# Side-chain replacements in a minibinder against the DNA repair protein RecO

The target is RecO from a Myxococcales bacterium, possibly a single domain of it: MDASFRGLLLKRVAYGDADLILTILSAENGLVSCFARAARRQKRAWSGLLSPGNSLEMDLSSRRRTGLPTVRQLRLIKDRSGALASPASLARAAYYLDLALRVNVEGAEAPEFLDRLEFALDRIEEPGMSRFMEWASIDQLGVLPPTDWCEECGGELGEGGAIQRVVGGGLSCLGCGRQGMKISQETLAGLRALAEGEIVTDVESERALARFLGHLLLNQLGVLESRRQAARFAAL

The starting binder is: DFERYLEHFEELRDGDPSPSSIRFVVEYLAREIGRAYDDDEEAERFFESVLDNRFLALSDEQTRELLELFRRELRRFRRRR

Structure prediction before any mutation:
């Protein structure tokens, strides 16, 4: 008898006439896909459970078969559906869940990323949270550039700032950088603050981080419509 | 206002909402989404993403009716400003 596990619902997709396929982020196994049988027909039995962003405890039919397991039992650990109901919160949450889907894989542990995702979802209206999630996503991919030295020459990145390279989005000193976006010392400090678990709320710093992290995301994941949608509400 | 929206939103999420709850939610969303988007096609795509069973428990028939109502309310919002 397999033990139940905890996860966060990232996505649900209609399957057939009455079923849903759920995608869950679990700490131990990364992305997990499963069937919620008859969930679209038996809405009252699933009421309040299957909102993306909710934390759930789950018991599945099997972990070693071909095909997808089926949900046997499901318990709500945390309901975020109300807190995420405003259009702005819906858009930001959709963005964070999209990032989670893109930077995790089946079978790869993600305990730290899951904790960071829950932290951000619980603070969906707080300024700076998108930059934190973007940083966390790039960290989960394992492609955070060093912020202390030039990736071309190894020299220290000093008071004059750095150049964000067009290819790859990493940092070069002003002596090596030929083309790319100039990155201020304040932006470098913001990146280091994020690495220490701090949230950056200064408007100018937040905007500079959005450009830097956006370039890294573009290089790694391509264009993210969810990011564009979330940004529409952040401006107002 | 948002607090009334939230009460009606939870009705839509949980089952068979009343026609007045449906109208209230869609009117609220049309204003907020219409304020954020100048392009009606972009506004509609965002509304569709909200409906994509992610946060609301709606039948297919209810979903079609909500899309049509949203289009009408968005046009009404545009005419008023």
């Amino acid at each position: 008898m397999d033990a139940s596990f905890r996860g966060l619902l990232l996505k649900r997709v209609a399957y057939g006439d009455a079923d849903l396929i759920l995608t869950i982020l679990s700490a131990e196994n990364g992305l997990v896909s499963c069937f919620a049988r008859a969930a679209r027909r038996q809405k009252r039995a699933w009421s309040g459970l299957l909102s993306p962003g909710n934390s759930l405890e789950m018991d599945l039919s099997s972990r070693r078969r071909t095909g997808l397991p089926t949900v046997r039992q499901l318990r709500l650990i945390k309901d975020r559906s109300g807190a995420l109901a405003s259009p702005a919160s819906l858009a930001r949450a959709a963005y964070y869940l999209d990032l989670a889907l893109r930077v995790n894989v089946e079978g790869a542990e993600a305990p730290e990323f899951l904790d960071r995702l829950e932290f951000a979802l619980d603070r969906i209206e707080e300024p700076g949270m998108s930059r934190f999630m973007e940083w966390a996503s790039i960290d989960q991919l394992g492609v955070l550039p060093p912020t202390d030295w030039c990736e071309e020459c190894g020299g220290e990145l000093g008071e004059g700032g750095a150049i964000q390279r067009v290819v790859g989005g990493g940092l070069s000193c002003l002596g090596c950088g030929r083309q790319g976006m100039k990155i201020s010392q304040e932006t470098l400090a913001g990146l280091r603050a994020l690495a220490e678990g701090e949230i950056v709320t200064d408007v100018e710093s937040e905007r500079a981080l959005a450009r830097f992290l956006g370039h890294l995301l573009l290089n790694q994941l391509g264009v993210l419509e969810s990011r564009r949608q979330a940004a529409r509400f952040a401006a107002l | 206002d948002f607090e009334r929206y939230l009460e009606h939103f939870e009705e839509l999420r949980d089952g068979d909402p009343s026609p007045s709850s449906i109208r209230f939610v869609v009117e609220y969303l049309a204003r907020e989404i219409g304020r954020a988007y100048d392009d009606d096609e972009e506004a509609e795509r965002f509304f569709e993403s909200v409906l994509d069973n992610r946060f609301l428990a709606l039948s297919d028939e209810q979903t079609r009716e909500l899309l049509e109502l949203f289009r009408r309310e968005l046009r009404r919002f545009r005419r008023r400003r």

All structures and outcomes here are computed predictions; no binding was measured.

## 1. Binder positions 14 and 46

The first step puts glutamate in place of Asp14, which hydrogen-bonds to target Ser47, and leucine in place of Phe46, a helix 3 residue resting against target Pro87, Ala91, Gln229 and Phe233. Predicted affinity is far lower than for the template, the best design so far (here the starting binder). No reliable pose emerges. Leucine may cover this largely nonpolar patch less well than a ring, although the longer acid could also be responsible.

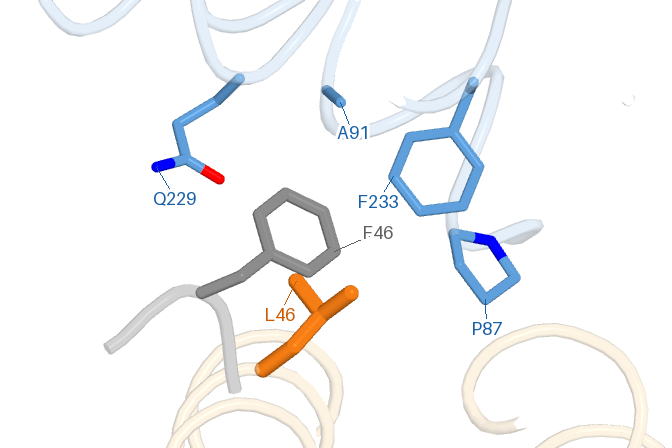
Leucine in place of Phe46 near target Pro87, Ala91, Gln229 and Phe233, with the old side chain gray, the new orange and target residues blue. These views use one predicted model apiece and draw its polar contacts as dashes; the discussion ignores those that don't recur across predictions.

## 2. Binder positions 2, 6, 37 and 57

Methionine stands in place of Phe2, alanine of Leu6, lysine of Tyr37 and phenylalanine of Ala57. The originals touch, respectively, target Ser86, Gly82, the Arg232–Phe233 pair and, faintly, Lys43. The model's reading is a probable loss in affinity. Met2 keeps its contact and Phe57 reaches target Arg40, Lys43 and Ser47, but Ala6 falls short. Lys37 hydrogen-bonds to target Gln229 while bringing positive charge beside Arg232, a plausible source of repulsion.

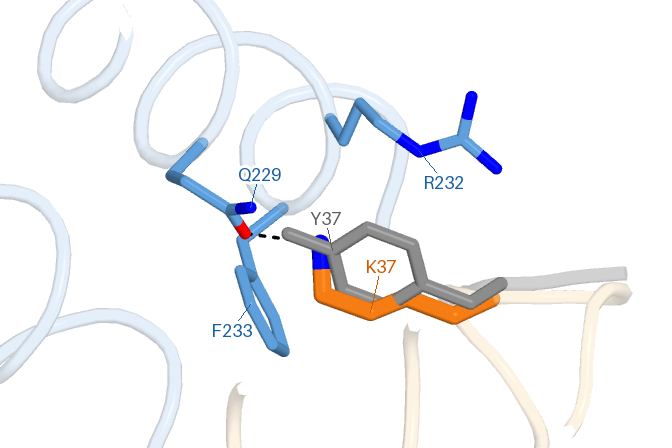
Lysine in place of Tyr37, with target Gln229, Arg232 and Phe233.

## 3. Binder positions 9 and 46

Tyrosine goes in place of both Phe9, which lies against target Ala85, and Phe46. Versus the template, this variant is predicted to bind about equally well and is not retained. Tyr9 stays on target Ala85, while Tyr46 keeps target Phe233 and hydrogen-bonds to the backbone at Pro87 and Ala91. Preserving the rings probably explains the tolerance.

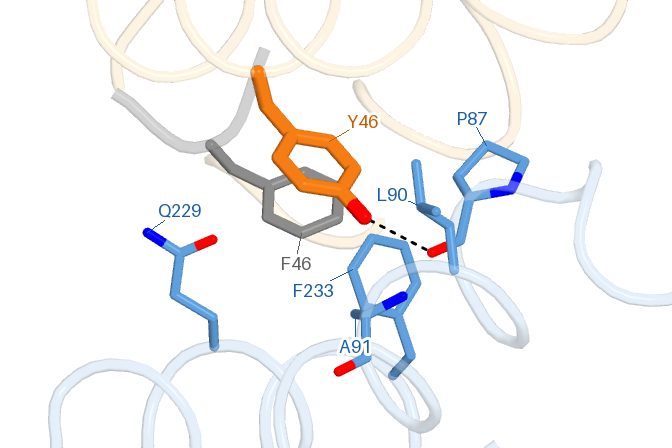
Tyrosine in place of Phe46, with target Pro87, Ala91 and Phe233.

## 4. Binder positions 53 and 63

This step tests isoleucine in place of Asn53, whose backbone hydrogen-bonds to target Arg12, and valine in place of Thr63, which has no lasting contact. Predicted affinity is similar, and the template stands. The backbone bond survives, as it needs no particular side chain. Ile53 adds packing against target Pro52 and Leu90, perhaps offset by binder Tyr28 leaving target Pro87.

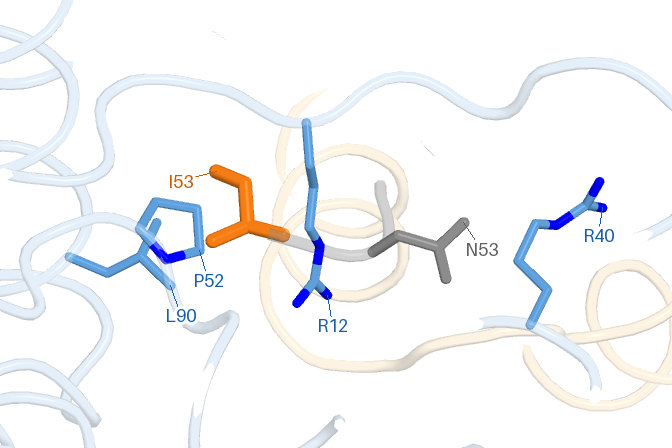
Isoleucine in place of Asn53, with target Arg12, Pro52 and Leu90.

## 5. Binder positions 28 and 46

Phenylalanine in place of Tyr28, which leans on target Pro87, accompanies leucine in place of Phe46. The computed verdict is a probable large loss in affinity, with no dependable pose. Leu46 is shared with step 1, strengthening the suspicion that this site needs a ring, though it is never tested alone.

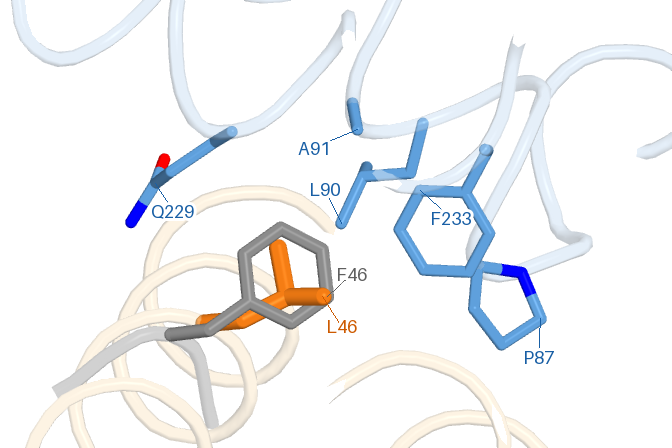
Leucine in place of Phe46, with target Pro87, Leu90, Ala91 and Phe233.

## 6. Binder positions 50, 56, 57 and 59

Alanine stands in place of Val50, which contacts target Leu90. The following loop takes lysine in place of Leu56, glycine of Ala57 and asparagine of Ser59; the first two originals graze target Arg12 and Lys43, respectively. Versus the template, the variant is predicted to bind far worse and cannot be placed with confidence. Lost nonpolar bulk, a looser loop and positive charge near a basic surface are all possible causes.

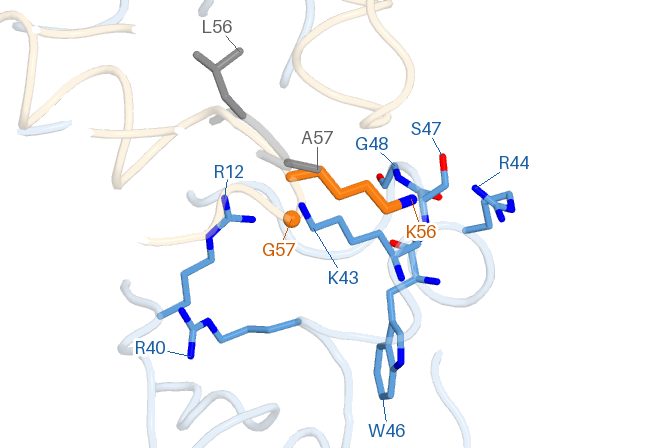
Lysine in place of Leu56 and glycine in place of Ala57, overlaid on the template's pose near target Arg12, Lys43 and Arg44.

## 7. Binder positions 13, 14, 46 and 54

The replacements are threonine in place of Arg13 and of Phe46, serine of Asp14 and phenylalanine of Arg54. Arg13 and Asp14 hydrogen-bond to target Ser81 and Ser47, respectively, while Arg54 only brushes target Arg12, Ser51 and Pro52. Predicted affinity is far lower, and the pose is unresolved. The shorter side chains probably give up both polar anchoring and aromatic packing.

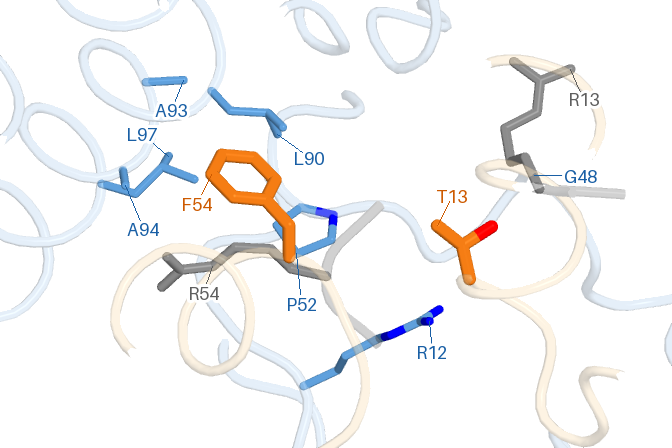
Phenylalanine in place of Arg54 and threonine in place of Arg13, with target Arg12, Pro52 and Leu90.

## 8. Binder positions 5, 14, 28 and 50

Histidine goes in place of Tyr5, which lies on target Ala85 and hydrogen-bonds to its backbone. Alanine in place of Asp14, asparagine of Tyr28 and leucine of Val50 alter the partners of target Ser47, Pro87 and Leu90. The model suggests a large loss in affinity and finds no trustworthy pose. Smaller, polar substitutes for the tyrosines may cover the target poorly, but blame cannot be apportioned.

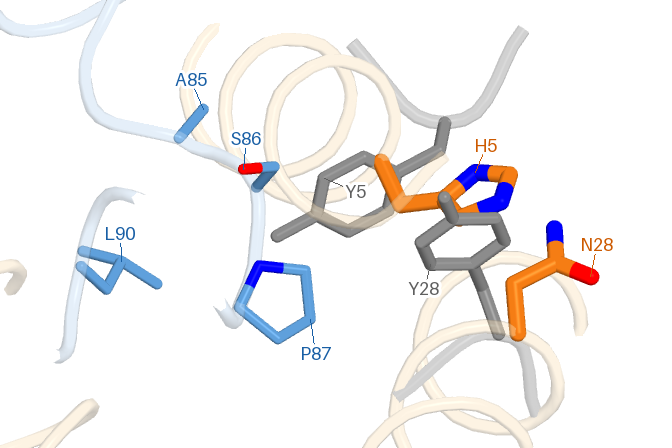
Histidine in place of Tyr5 and asparagine in place of Tyr28, overlaid on the template's pose near target Ala85, Ser86 and Pro87.

## 9. Binder positions 46, 54, 58 and 60

Isoleucine stands in place of the extensively packed Phe46 and methionine in place of the peripheral Arg54. Phenylalanine in place of Leu58 and proline of Asp60 affect residues without stable contacts. Versus the template, the variant is predicted to bind worse. Met54 finds target Ala85, but Ile46 retains only target Gln229, supporting the inference that a branched aliphatic group cannot span the ring's site.

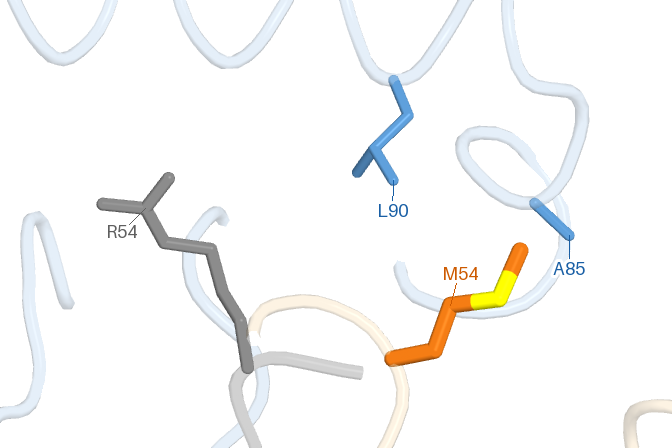
Methionine in place of Arg54 near target Ala85 and Leu90, with the template overlaid on the variant's pose.

## 10. Binder positions 9, 14, 36 and 54

Isoleucine goes in place of Phe9, glutamate of Asp14 and glycine of Ala36, whose target partners are Ala85, Ser47 and Phe233, respectively; proline goes in place of the lightly engaged Arg54. Predicted affinity is far lower, without a credible pose. Glycine and proline tend to destabilize helices and may do so here. Glu14, shared with step 1, is also suspect.

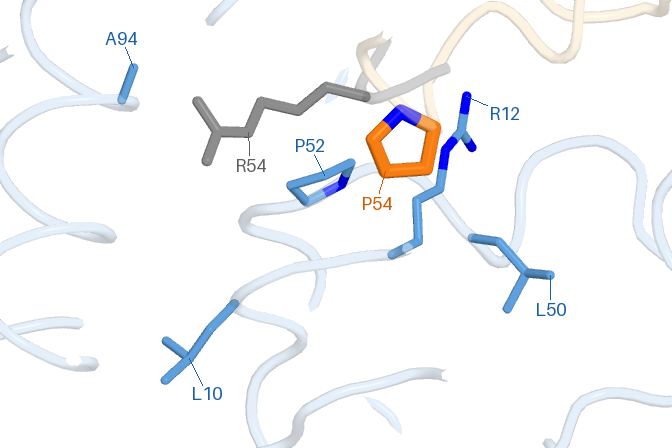
Proline in place of Arg54, overlaid on the template's pose near target Arg12, Leu50 and Pro52.

## 11. Binder positions 2, 5, 16 and 42

Histidine stands in place of Phe2, glutamate of both Tyr5 and Asp16, and asparagine of Glu42. Phe2 and Tyr5 cover target Ser86 and Ala85, Glu42 forms salt bridges with target Arg228 and Arg232, and Asp16 has no regular partner. The computed reading is a probable loss in affinity. The pose shifts and none of the new residues holds a contact, suggesting that packing and charge pairing both suffer.

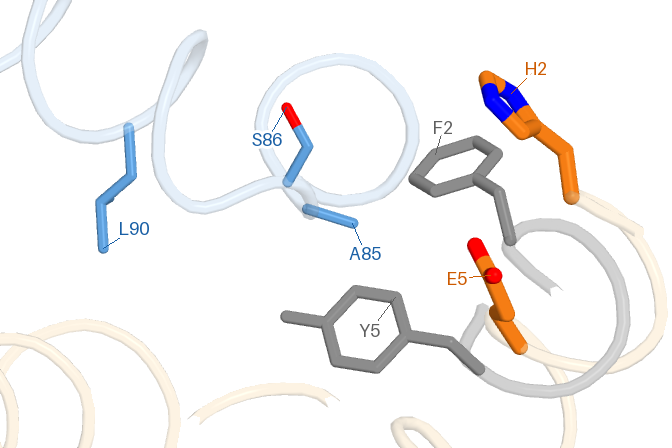
Glutamate in place of Tyr5 and histidine in place of Phe2, with target Ala85, Ser86 and Leu90.

## 12. Binder positions 35 and 37

This step puts isoleucine in place of Arg35, which makes no persistent contact, and phenylalanine in place of Tyr37, a loop residue against target Arg232 and Phe233. Versus the template, the variant is predicted to bind far better, and it becomes the new template.

Phe37 extends its packing to target Gln229. Binder Arg45, which began beside the like-charged target Arg228, now pairs with target Glu225, and the backbone of binder Ala57 bonds to target Lys43, although binder Glu42 loses target Arg228. A ring without a hydroxyl may settle more closely on this helix. Ile35 stays off the target, but an indirect contribution cannot be excluded.

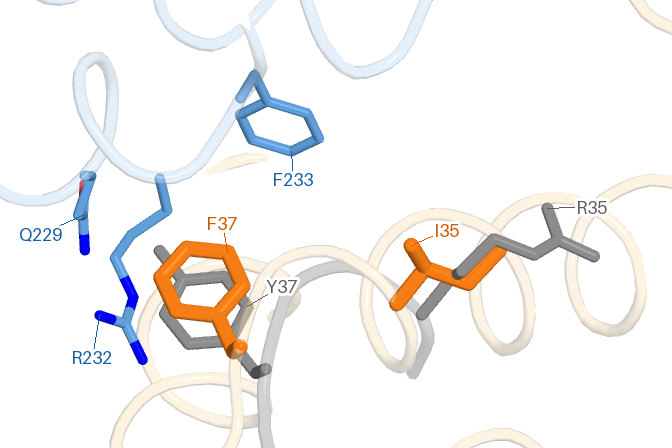
Phenylalanine in place of Tyr37 and isoleucine in place of Arg35, with target Gln229, Arg232 and Phe233.

## 13. Binder positions 2, 9, 21 and 22

Lysine goes in place of Phe2, on target Ser86, and tyrosine in place of Phe9, now on target Ala85 and Leu90. Alanine in place of Ser21 and methionine of Ile22 change residues without steady contacts. Predicted affinity is higher, and all four replacements enter the template. Lys2 forms a salt bridge with target Glu125, Tyr9 keeps target Ala85, and binder Arg54 settles against target Pro52. The new charge pair is a plausible cause, though it is not isolated.

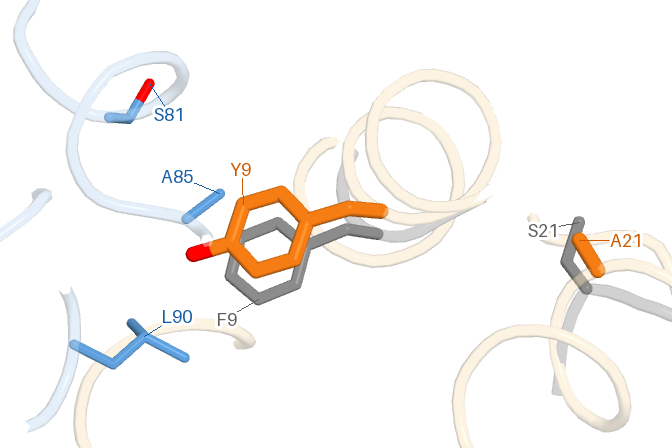
Tyrosine in place of Phe9 and alanine in place of Ser21, with target Ser81, Ala85 and Leu90.

## 14. Binder positions 28 and 54

Tryptophan stands in place of Tyr28, on target Pro87, and aspartate in place of Arg54. In this template the arginine hydrogen-bonds to target Ser51 and the Pro52 backbone, and lies along Pro52 and Leu90. The model indicates a probable loss in affinity. Trp28 adds target Ser86, but Asp54 keeps only target Ser51 and the pose moves, separating binder Arg45 from target Glu225. Aspartate presumably lacks the necessary reach, and the larger ring may contribute to the displacement.

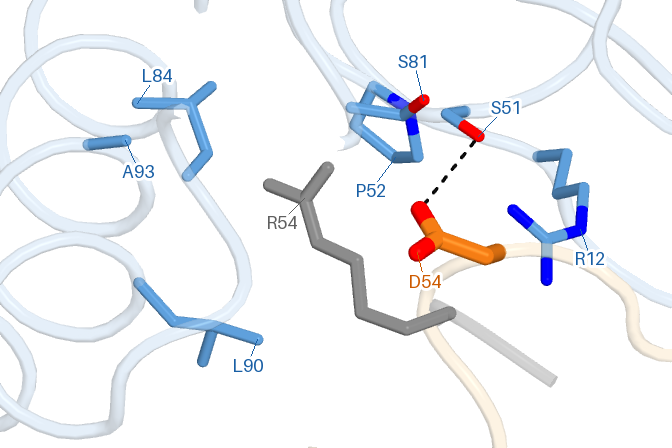
Aspartate in place of Arg54, with target Ser51, Pro52 and Leu90.

## 15. Binder positions 37 and 46

Asparagine goes in place of Phe37 and tyrosine in place of Phe46; both original rings contact target Gln229 and Phe233. Versus the template, the variant is predicted to bind worse. Asn37 hydrogen-bonds to target Gln229 and Arg232 but abandons Phe233, and binder Arg45 loses its salt bridge. Tyr46 keeps its packing and was tolerated in step 3, so the missing ring at 37 is the likelier cause.

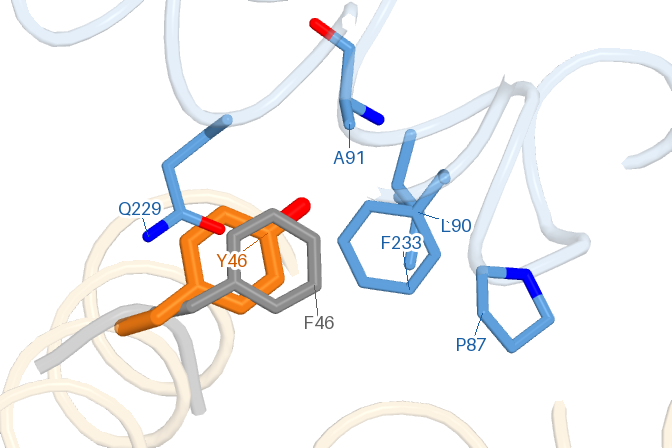
Tyrosine in place of Phe46, with target Ala91, Gln229 and Phe233.

## 16. Binder positions 54 and 55

Lysine stands in place of both Arg54, engaged with target Ser51, Pro52 and Leu90, and Phe55, which skims target Arg12. Predicted affinity is far lower. Lys54 makes only glancing contact, Lys55 has no stable partner, and binder Arg45 again parts from target Glu225. Charge alone apparently cannot substitute for arginine's broad hydrogen-bonding group, though losing Phe55 may also unsettle the loop.

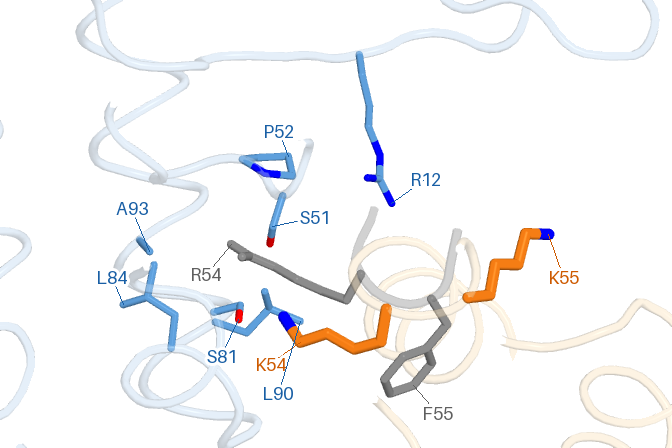
Lysine in place of Arg54 and Phe55, with target Arg12, Ser51 and Pro52.

## What the predictions favor

The best design is that of step 13. It carries Lys2, Tyr9, Ala21, Met22, Ile35 and Phe37, and is predicted, with a confidently modelled interface, to bind far better than the start.

Its sequence is: DKERYLEHYEELRDGDPSPSAMRFVVEYLAREIGIAFDDDEEAERFFESVLDNRFLALSDEQTRELLELFRRELRRFRRRR

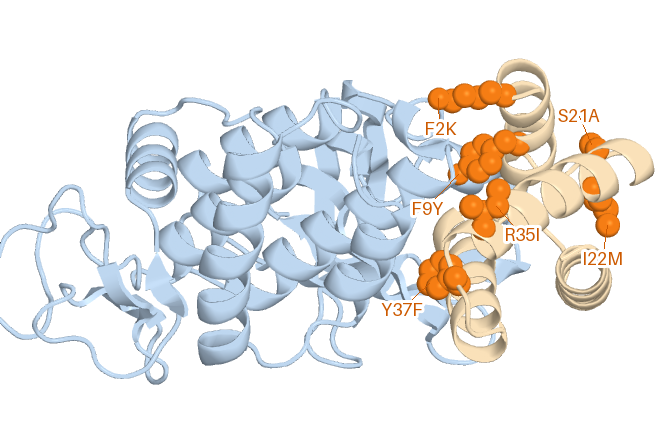
The final complex, with the target pale blue, the binder pale orange and side chains differing from the start as orange spheres.

The predictions favor aromatic rings at binder positions 37 and 46, against target Gln229 and Phe233: phenylalanine at 37, and phenylalanine or tyrosine at 46. Binder Tyr5 and Tyr9 meet target Ala85, Tyr28 and Leu29 cover target Pro87, and Val50 rests on target Leu90.

Around this packing, they favor complementary charges: binder Lys2, Arg13, Glu42 and Arg45 pair with target Glu125, Asp79, Arg232 and Glu225, respectively. Binder position 54 appears to want arginine, which combines hydrogen bonding and packing around target Ser51 and Pro52.

The predictions disfavor non-aromatic residues at binder position 46, lysine or asparagine at 37, and replacement of Tyr5 or Arg54. Every variant altering binder Asp14 also fares poorly, although it has no steady contact in the final model. Because replacements always come in groups, each of these preferences remains an inference.